# Reshaping a nanobody against a Rieske domain protein

Target, a Rieske 2Fe-2S domain-containing protein from Bacteroidota: MARRQRVRWHELVEPQAGSLPEGRPVRVMVGKVAVCLVRYEGRLFALEDVCPHQGRSFTGGSCERGRIICPWHLKSFDLITGQGLLASEGNARVFPVEEKNGQVRIGMPRRSFSLFGLRLG

Starting binder, a nanobody: QVQLQESGGGLVQAGGSLRLSCAASGNLASIPIVGWYRQAPGKEREFVAAITSDGIRFYADSVKGRFTISRDNAKNTVYLQMNSLKPEDTAVYYCASSNNKYWGQGTQVTVSS

Backbone model:
């Protein structure tokens, strides 16, 4: 696999990982990025809380059989890959997420810039 | 374009049951997701339940365990079985599809205490 995890981990003060309800999306902010957190079948998932179709929040939706539904226009997305039911609906952006010492940690792409191919940060 | 027509609403006492129908004018099997929304007076329309073409069912927390959505492609109809109804379920119920740009008039459900 050629993909490297160049992420900046953000620990959330709230919510605690143990307080996340089963199958119910919860919106949090990591900096300026809205993130949808959901616990489903014991696993923790994080997606950008911007439905690819029209940019609506996933809150108020639900999860079943590994998918999350956007309640605004009945679009569903895979929790692992973010893949939409139809190719034309696009994909939801997914983030790495983990549970450490009862806290949720979300991996965000690191901001970087290059000068003549060199990374400066 | 597929048109959707809601029916089956009515007045029912708390604890009772109703079954709503959503009849499609075209090929229901070609619609990836069909579902139900509801709108109580003075409130925004809210998601209730949905069913995908491959049979995955989604429910809002407020109705999970009490409502069952089902899909009969041969009859071009989606059903919402509503059990253990509460006064809070009082609303106009609307059927919608992932492809639908139209809202019908809905069907009124009134749950008396």
């Amino acid at each position: 696999m050629a993909r490297r995890q160049r992420v900046r981990w953000h620990e959330l003060v709230e919510p605690q990982a143990g307080s996340l309800p089963e199958g119910r999306p919860v919106r949090v902010m990591v900096g300026k990025v809205a993130v949808c957190l959901v616990r489903y079948e014991g696993r923790l998932f994080a997606l950008e809380d911007v439905c690819p179709h029209q940019g609506r929040s996933f809150t108020g939706g639900s999860c079943e059989r590994g998918r999350i539904i956007c309640p605004w226009h009945l679009k569903s997305f895979d929790l692992i890959t973010g893949q939409g039911l139809l190719a034309s609906e696009g994909n939801a952006r997914v983030f790495p997420v983990e549970e450490k010492n009862g806290q949720v940690r979300i991996g965000m792409p690191r901001r970087s810039f290059s000068l003549f191919g060199l990374r400066l940060g | 374009q597929v048109q959707l027509q809601e029916s089956g609403g009515g007045l029912v006492q708390a604890g009772g049951s109703l079954r709503l129908s959503c009849a499609a004018s075209g090929n229901l099997a070609s619609i990836p997701i069909v579902g139900w929304y509801r709108q109580a007076p003075g409130k925004e329309r809210e998601f209730v339940a949905a069913i995908t073409s491959d049979g995955i069912r989604f429910y809002a927390d407020s109705v999970k365990g009490r409502f069952t959505i089902s899909r009969d492609n041969a009859k071009n109809t989606v059903y919402l079985q509503m059990n253990s109804l509460k006064p809070e379920d009082t609303a106009v119920y609307y059927c919608a599809s992932s492809n639908n740009k139209y809202w019908g008039q809905g069907t009124q459900v009134t749950v008396s205490s």

The target site combines strands and loops, offering nonpolar I69, P71 and L74 alongside charged R24, E64, R65, R67 and K75. All structures and binding effects here are computed, not measured. Numbering is sequential along each chain and follows no antibody scheme. Replacements are always in the binder, and each variant is compared with its parent, the best design so far.

## D54S

D54, in CDR2, forms a salt bridge with target R67. Does D54S leave binding unchanged?

Result: No, predicted binding goes down. The variant has no reliable pose, but losing the charge that pairs with R67 is a likely cause.

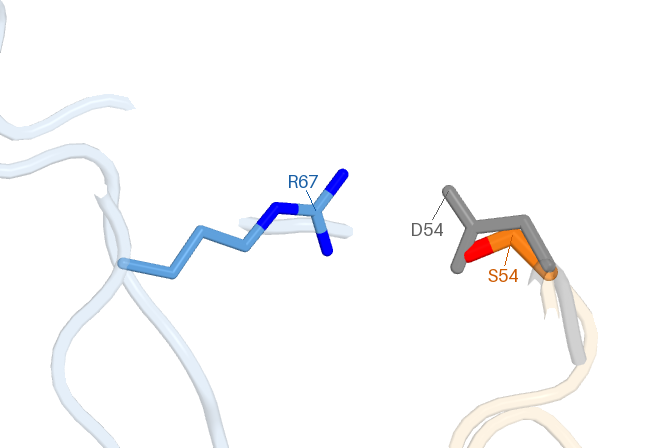
D54S overlaid on the parent's pose, with the old side chain gray, the new one orange and target R67 blue. In every panel, a dashed line is a polar contact in that particular model; the text follows the consensus of the predictions, so the two can differ.

## I33L, G55F and I56V

I33, in CDR1, rests against target L74 and L85. In CDR2, G55 has no steady partner and I56 meets target E64 and R65. Do these replacements strengthen, weaken or preserve binding?

Result: They weaken it, by this estimate. The pose is uncertain, and no single replacement can be blamed.

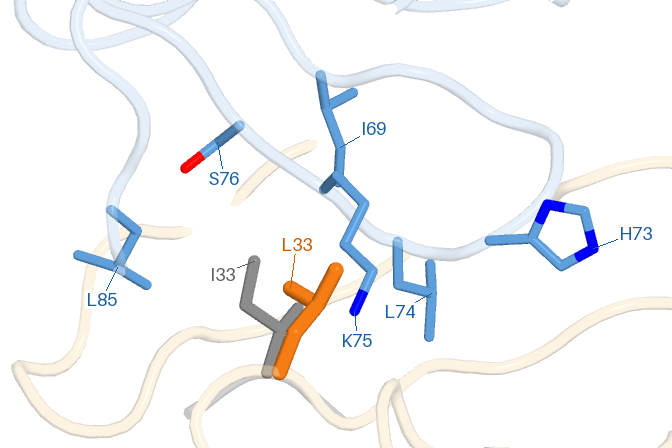
I33L overlaid on the parent's pose near target L74 and L85.

## I33V and N99E

I33 touches target L74 and L85, while N99, in CDR3, makes no lasting contact. Might this variant be expected to bind more poorly?

Result: No; it is predicted to bind far better, and becomes the parent. V33 keeps only target L74, which binder S98 now also touches. E99 forms a salt bridge with target K75, despite the like charge of target E89 nearby. The new charge pair, the smaller side chain at 33, or both may explain the gain.

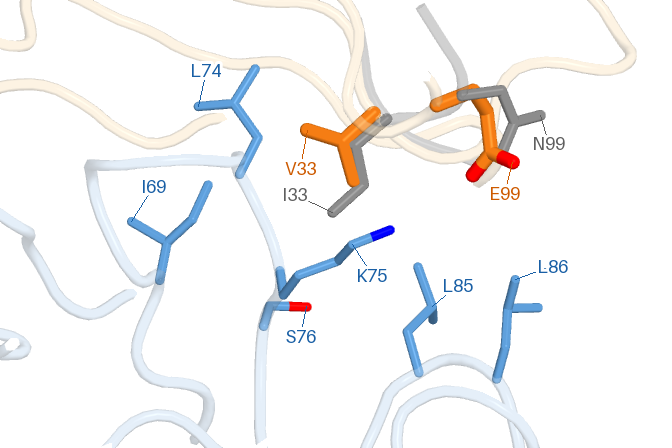
I33V and N99E beside target L74, K75 and L85.

## F58W

F58, in CDR2, lies against target C63, E64, R67 and I69. Could F58W cost the binder some grip?

Result: Yes, the modelled grip loosens greatly, and no dependable pose emerges. Tryptophan's double ring may fit these strands poorly.

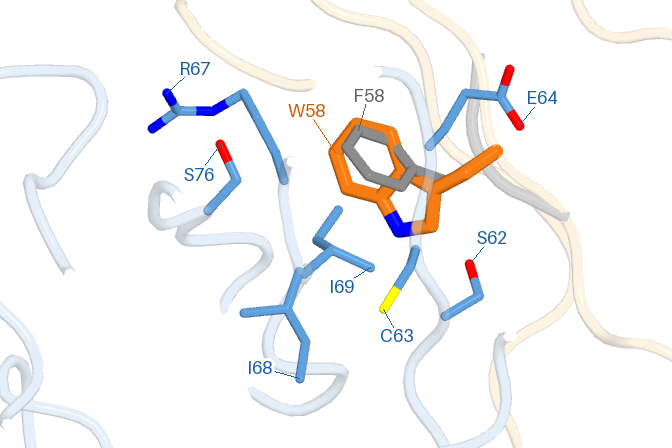
F58W overlaid on the parent's pose near target C63, E64, R67 and I69.

## V33I and S98R

V33 and CDR3's S98 both touch target L74, and S98 makes a backbone hydrogen bond to target K75. True or false: this variant binds less tightly than the parent.

Result: True, predicted binding is much weaker. Placement is uncertain; arginine might repel K75, or isoleucine might crowd L74.

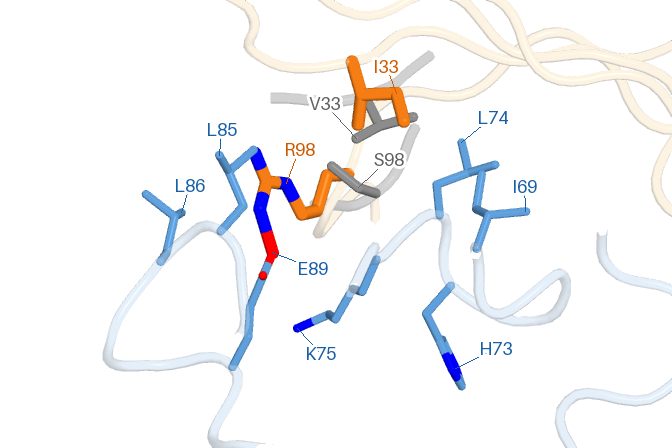
S98R and V33I near target L74, K75 and E89.

## S97A

S97, in CDR3, only grazes target L74. Does S97A leave binding unchanged?

Result: No, computed binding drops sharply, with no trustworthy pose. So slight a contact does not explain this; perhaps the serine hydroxyl supports the loop's shape.

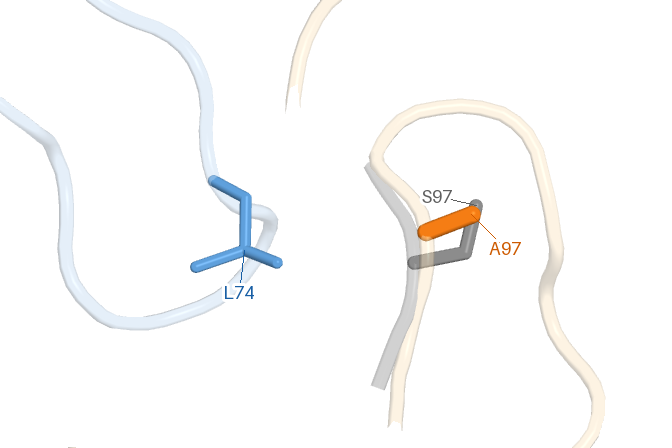
S97A beside target L74.

## V33I, S98D and N100T

V33 and S98 meet target L74, S98 also bonds to target K75, and CDR3's N100 has no regular partner. Is binding strengthened, weakened or preserved?

Result: Greatly weakened, by this estimate, and the pose is unresolved. V33I recurs in a losing variant but is not tested alone.

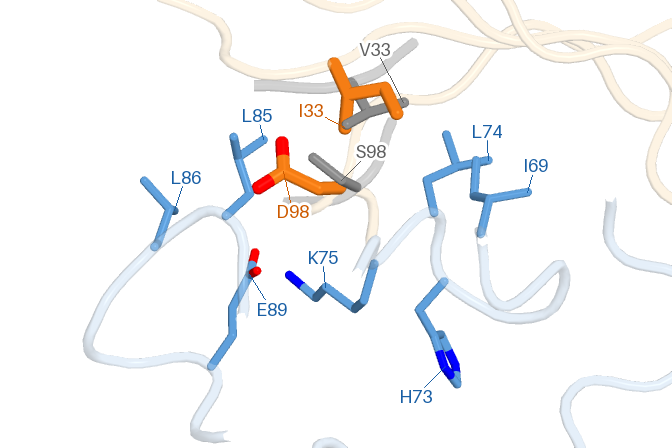
S98D and V33I near target L74, K75 and E89.

## F58Y

F58's ring covers target C63, E64, R67 and I69. Might F58Y be expected to bind more poorly?

Result: Yes, far poorer binding is expected. No convincing pose shows why, but the added hydroxyl may be crowded or buried without a partner.

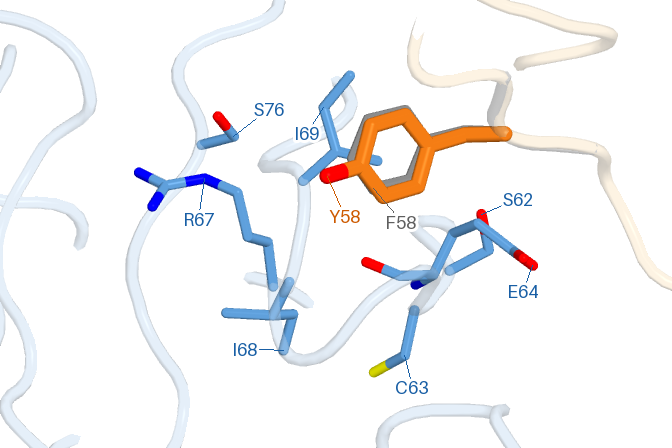
F58Y overlaid on the parent's pose near target C63, E64, R67 and I69.

## T52L, S98P and K101N

T52, in CDR2, lacks steady contacts, S98 engages target L74 and K75, and CDR3's K101 brushes target Q54 and H73. Could these replacements cost some grip?

Result: No, the predicted grip tightens, making this the parent. P98 gives up the backbone hydrogen bond and rests on target H73 and L74. L52 skims target S76 and L85, and N101 has no stable contact. Binder A50 gains packing with target L74 and binder E99 with target K75, while binder P32 leaves target L86. Proline may stiffen CDR3 usefully, though its share is not isolated.

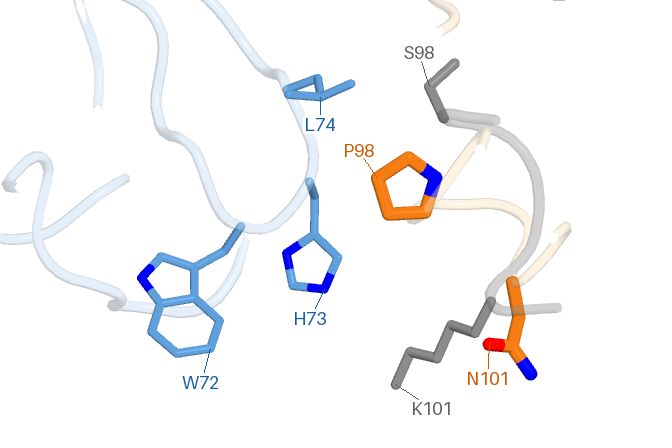
S98P and K101N near target W72, H73 and L74, with the old binder overlaid on the new pose.

## G35P, A50L and E99D

G35, in CDR1, grazes target L74, CDR2's A50 presses against it, and E99 pairs with target K75. True or false: this variant binds less tightly.

Result: True, far less tightly in the prediction, with no settled pose. Proline could distort the backbone, leucine could crowd L74, or the shorter aspartate could miss K75.

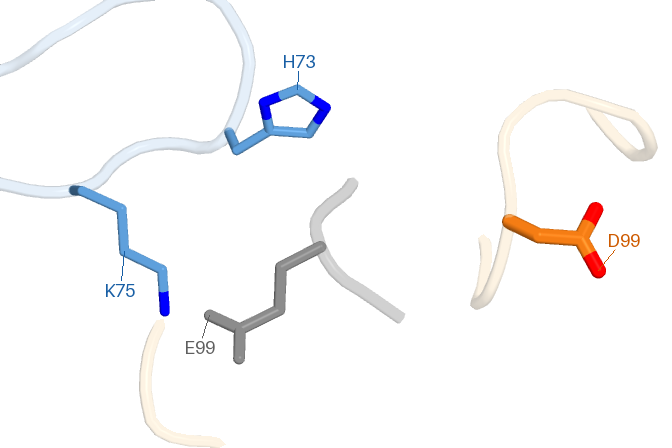
E99D overlaid on the parent's pose near target H73 and K75.

## I56F, F58L and P98F

I56 touches target E64 and R65; F58, target C63, E64, R67 and I69; and P98, target H73 and L74. Do these replacements leave binding unchanged?

Result: No, predicted binding falls steeply, and placement is unreliable. All three positions stay nonpolar, suggesting that shape matters as well.

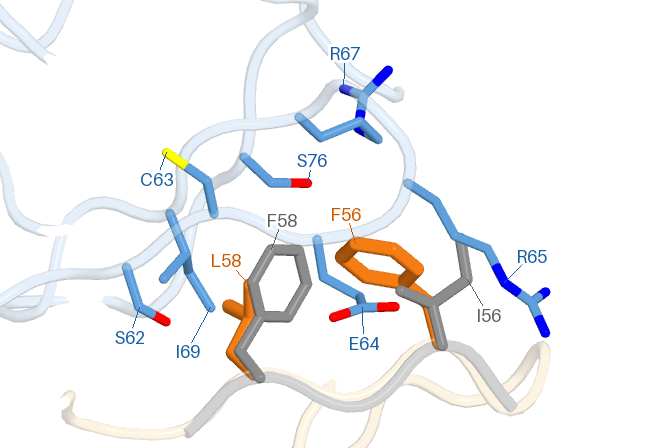
F58L and I56F overlaid on the parent's pose near target E64, R65 and I69.

## A50M, R57N and Y59S

In CDR2, A50 meets target L74, R57 brushes target E64, and Y59 makes a backbone hydrogen bond to target S62. What is your estimate: stronger, weaker or preserved binding?

Result: Much weaker, by this estimate. Methionine may be too large beside L74, but without a clear pose the cause stays open.

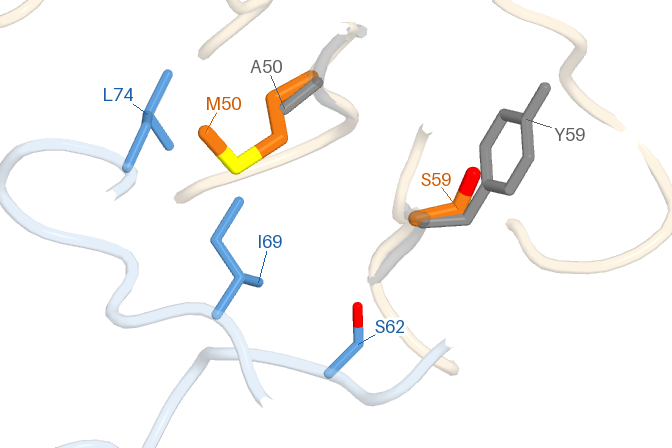
A50M and Y59S overlaid on the parent's pose near target S62, I69 and L74.

## Y59L

Y59 bonds to target S62 through its backbone. Might Y59L be expected to bind more poorly?

Result: No; better binding is predicted, and this variant becomes the parent. L59 keeps the same bond, so the contacts do not explain the gain.

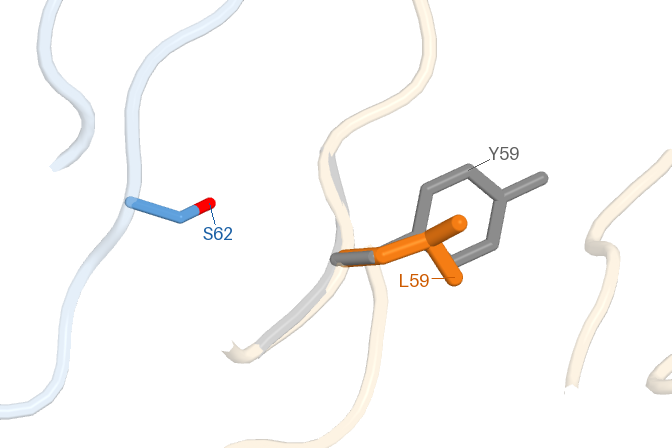
Y59L beside target S62.

## V33I, L52T and P98D

V33 touches target L74, L52 skims target S76 and L85, and P98 rests on target H73 and L74. Could these replacements cost some grip?

Result: Yes, the computed grip loosens greatly, leaving the pose in doubt. Aspartate may substitute poorly for proline's nonpolar ring, though either reversion could contribute.

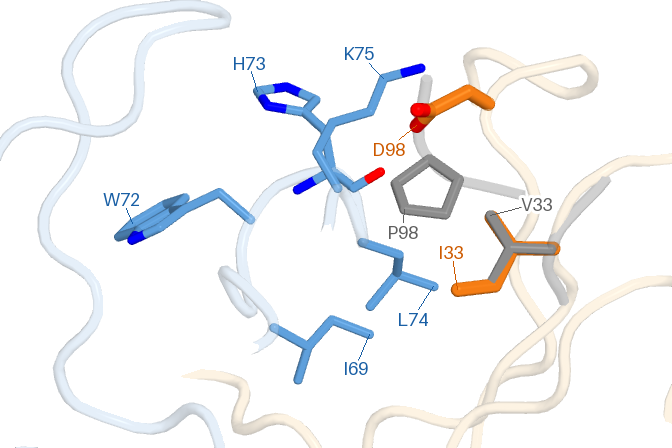
P98D and V33I overlaid on the parent's pose near target H73, L74 and K75.

## N101K

N101 has no consistent target contact. True or false: N101K binds less tightly than the parent.

Result: True, predicted binding is far weaker. K101 also lacks a partner. Binder Y37 gains a hydrogen bond to target W72's backbone, but binder A50 loses target L74, and binder P98 loses target H73 and L74. Position 101 probably acts indirectly, through how CDR3 sits.

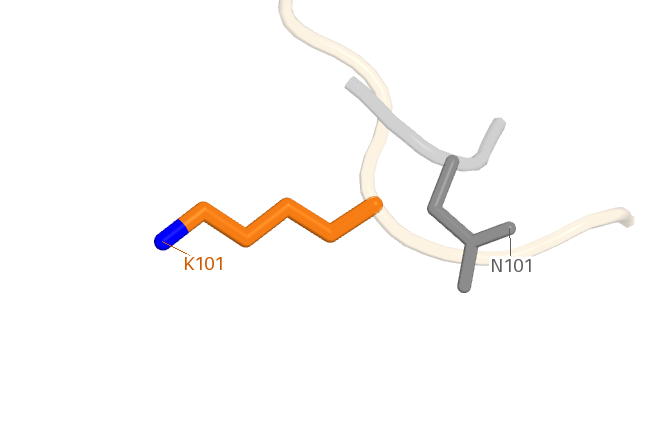
N101K, with no target residue close enough to draw.

## V33L, G35P and F58I

V33 contacts target L74, G35 grazes it, and F58 now covers target C63, E64, R67, I69 and S76. Do these replacements leave binding unchanged?

Result: No, modelled binding drops greatly, with no credible pose. Losing the aromatic ring, constraining the backbone or enlarging residue 33 could each be responsible.

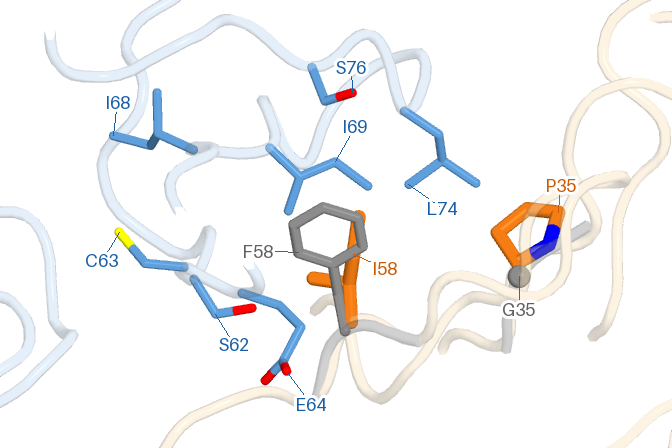
F58I and G35P overlaid on the parent's pose near target C63, I69 and L74.

## V33I and P98D

V33 and P98 share target L74, and P98 also meets target H73. Would you estimate that this pair strengthens, weakens or preserves binding?

Result: It weakens predicted binding greatly, and the pose is uncertain. L52 is retained here, so this pair suffices for a loss, possibly by disturbing packing around target L74.

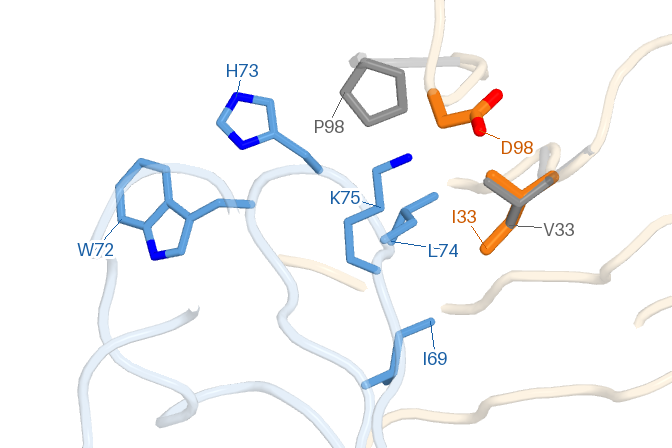
P98D and V33I overlaid on the parent's pose near target H73, L74 and K75.

## R57T, P98D and N101K

R57 brushes target E64, P98 lies on target H73 and L74, and N101 has no steady partner. Might this variant bind more poorly?

Result: Yes, poorer binding is expected. T57 still brushes E64, and K101 has no partner. D98 packs and forms a salt bridge with target K75, near the like-charged target E89, while binder E99 loses both its contacts with K75. Binder A50 leaves target L74, and binder Y37 gains a bond to target W72's backbone. The variant seems to trade one salt bridge for another while giving up nonpolar packing.

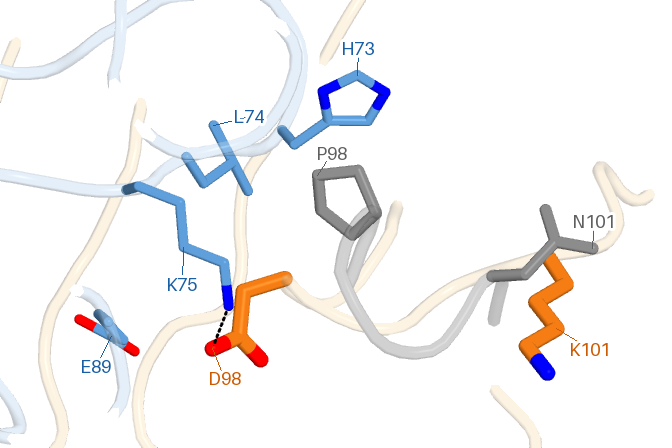
P98D and N101K near target L74, K75 and E89, with the old binder overlaid on the new pose.

## A50L, L59W and P98D

A50 touches target L74, L59's backbone bonds to target S62, and P98 meets target H73 and L74. Could these replacements cost some grip?

Result: Yes, the predicted grip loosens sharply. With no reliable pose, added bulk at 50 or 59 and charge at 98 all remain possible causes.

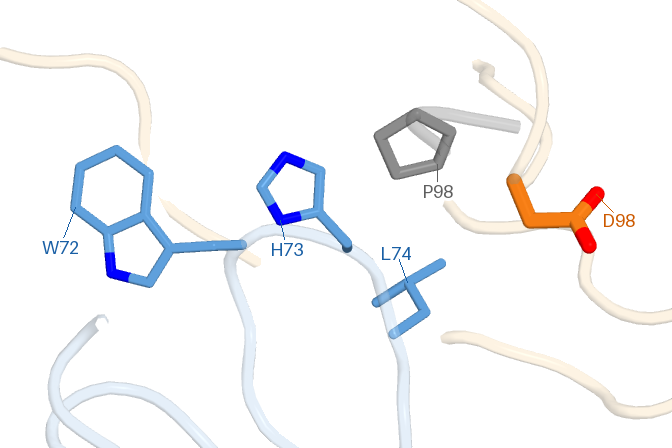
P98D overlaid on the parent's pose near target W72, H73 and L74.

## What this target wants

The best design is the Y59L variant, which carries I33V, T52L, Y59L, S98P, N99E and K101N. It is predicted to bind far better than the start, with a confidently modelled interface.

Final sequence: QVQLQESGGGLVQAGGSLRLSCAASGNLASIPVVGWYRQAPGKEREFVAAILSDGIRFLADSVKGRFTISRDNAKNTVYLQMNSLKPEDTAVYYCASPENNYWGQGTQVTVSS

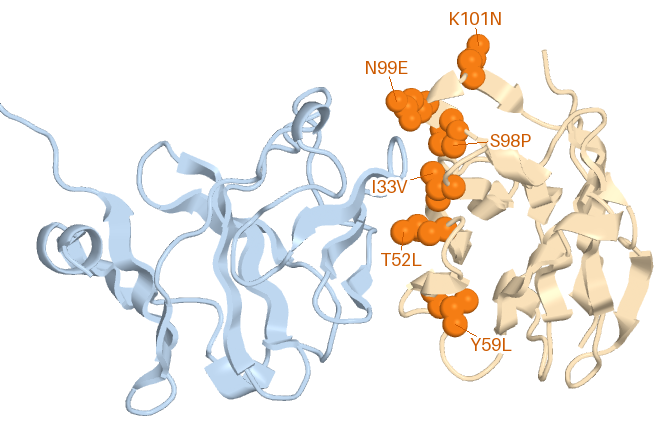
The final complex, with the target pale blue, the binder pale orange and the replaced side chains as orange spheres.

The predictions favor surrounding target L74 with compact nonpolar side chains: binder V33, A50 and P98. The framework aromatics Y37 and F47 extend that cover to target P71, whose backbone also takes a hydrogen bond from Y37. Against target C63, E64, R67 and I69, they favor phenylalanine at binder 58, where even tyrosine fares badly.

Around this core, they favor acidic side chains facing the target's bases: binder E99 with target K75, and binder D61 with target R24. Binder D54 is preferred to serine, although its initial salt bridge is not among the final contacts. Binder I56 rests on target R65, and leucine is preferred to tyrosine at binder 59, whose backbone holds target S62.

The predictions also favor keeping binder S97 and N101, despite their scant contacts. Larger residues at binder 33 or 50, proline at 35 and charge at 98 look worth avoiding, though that evidence comes only from combined replacements.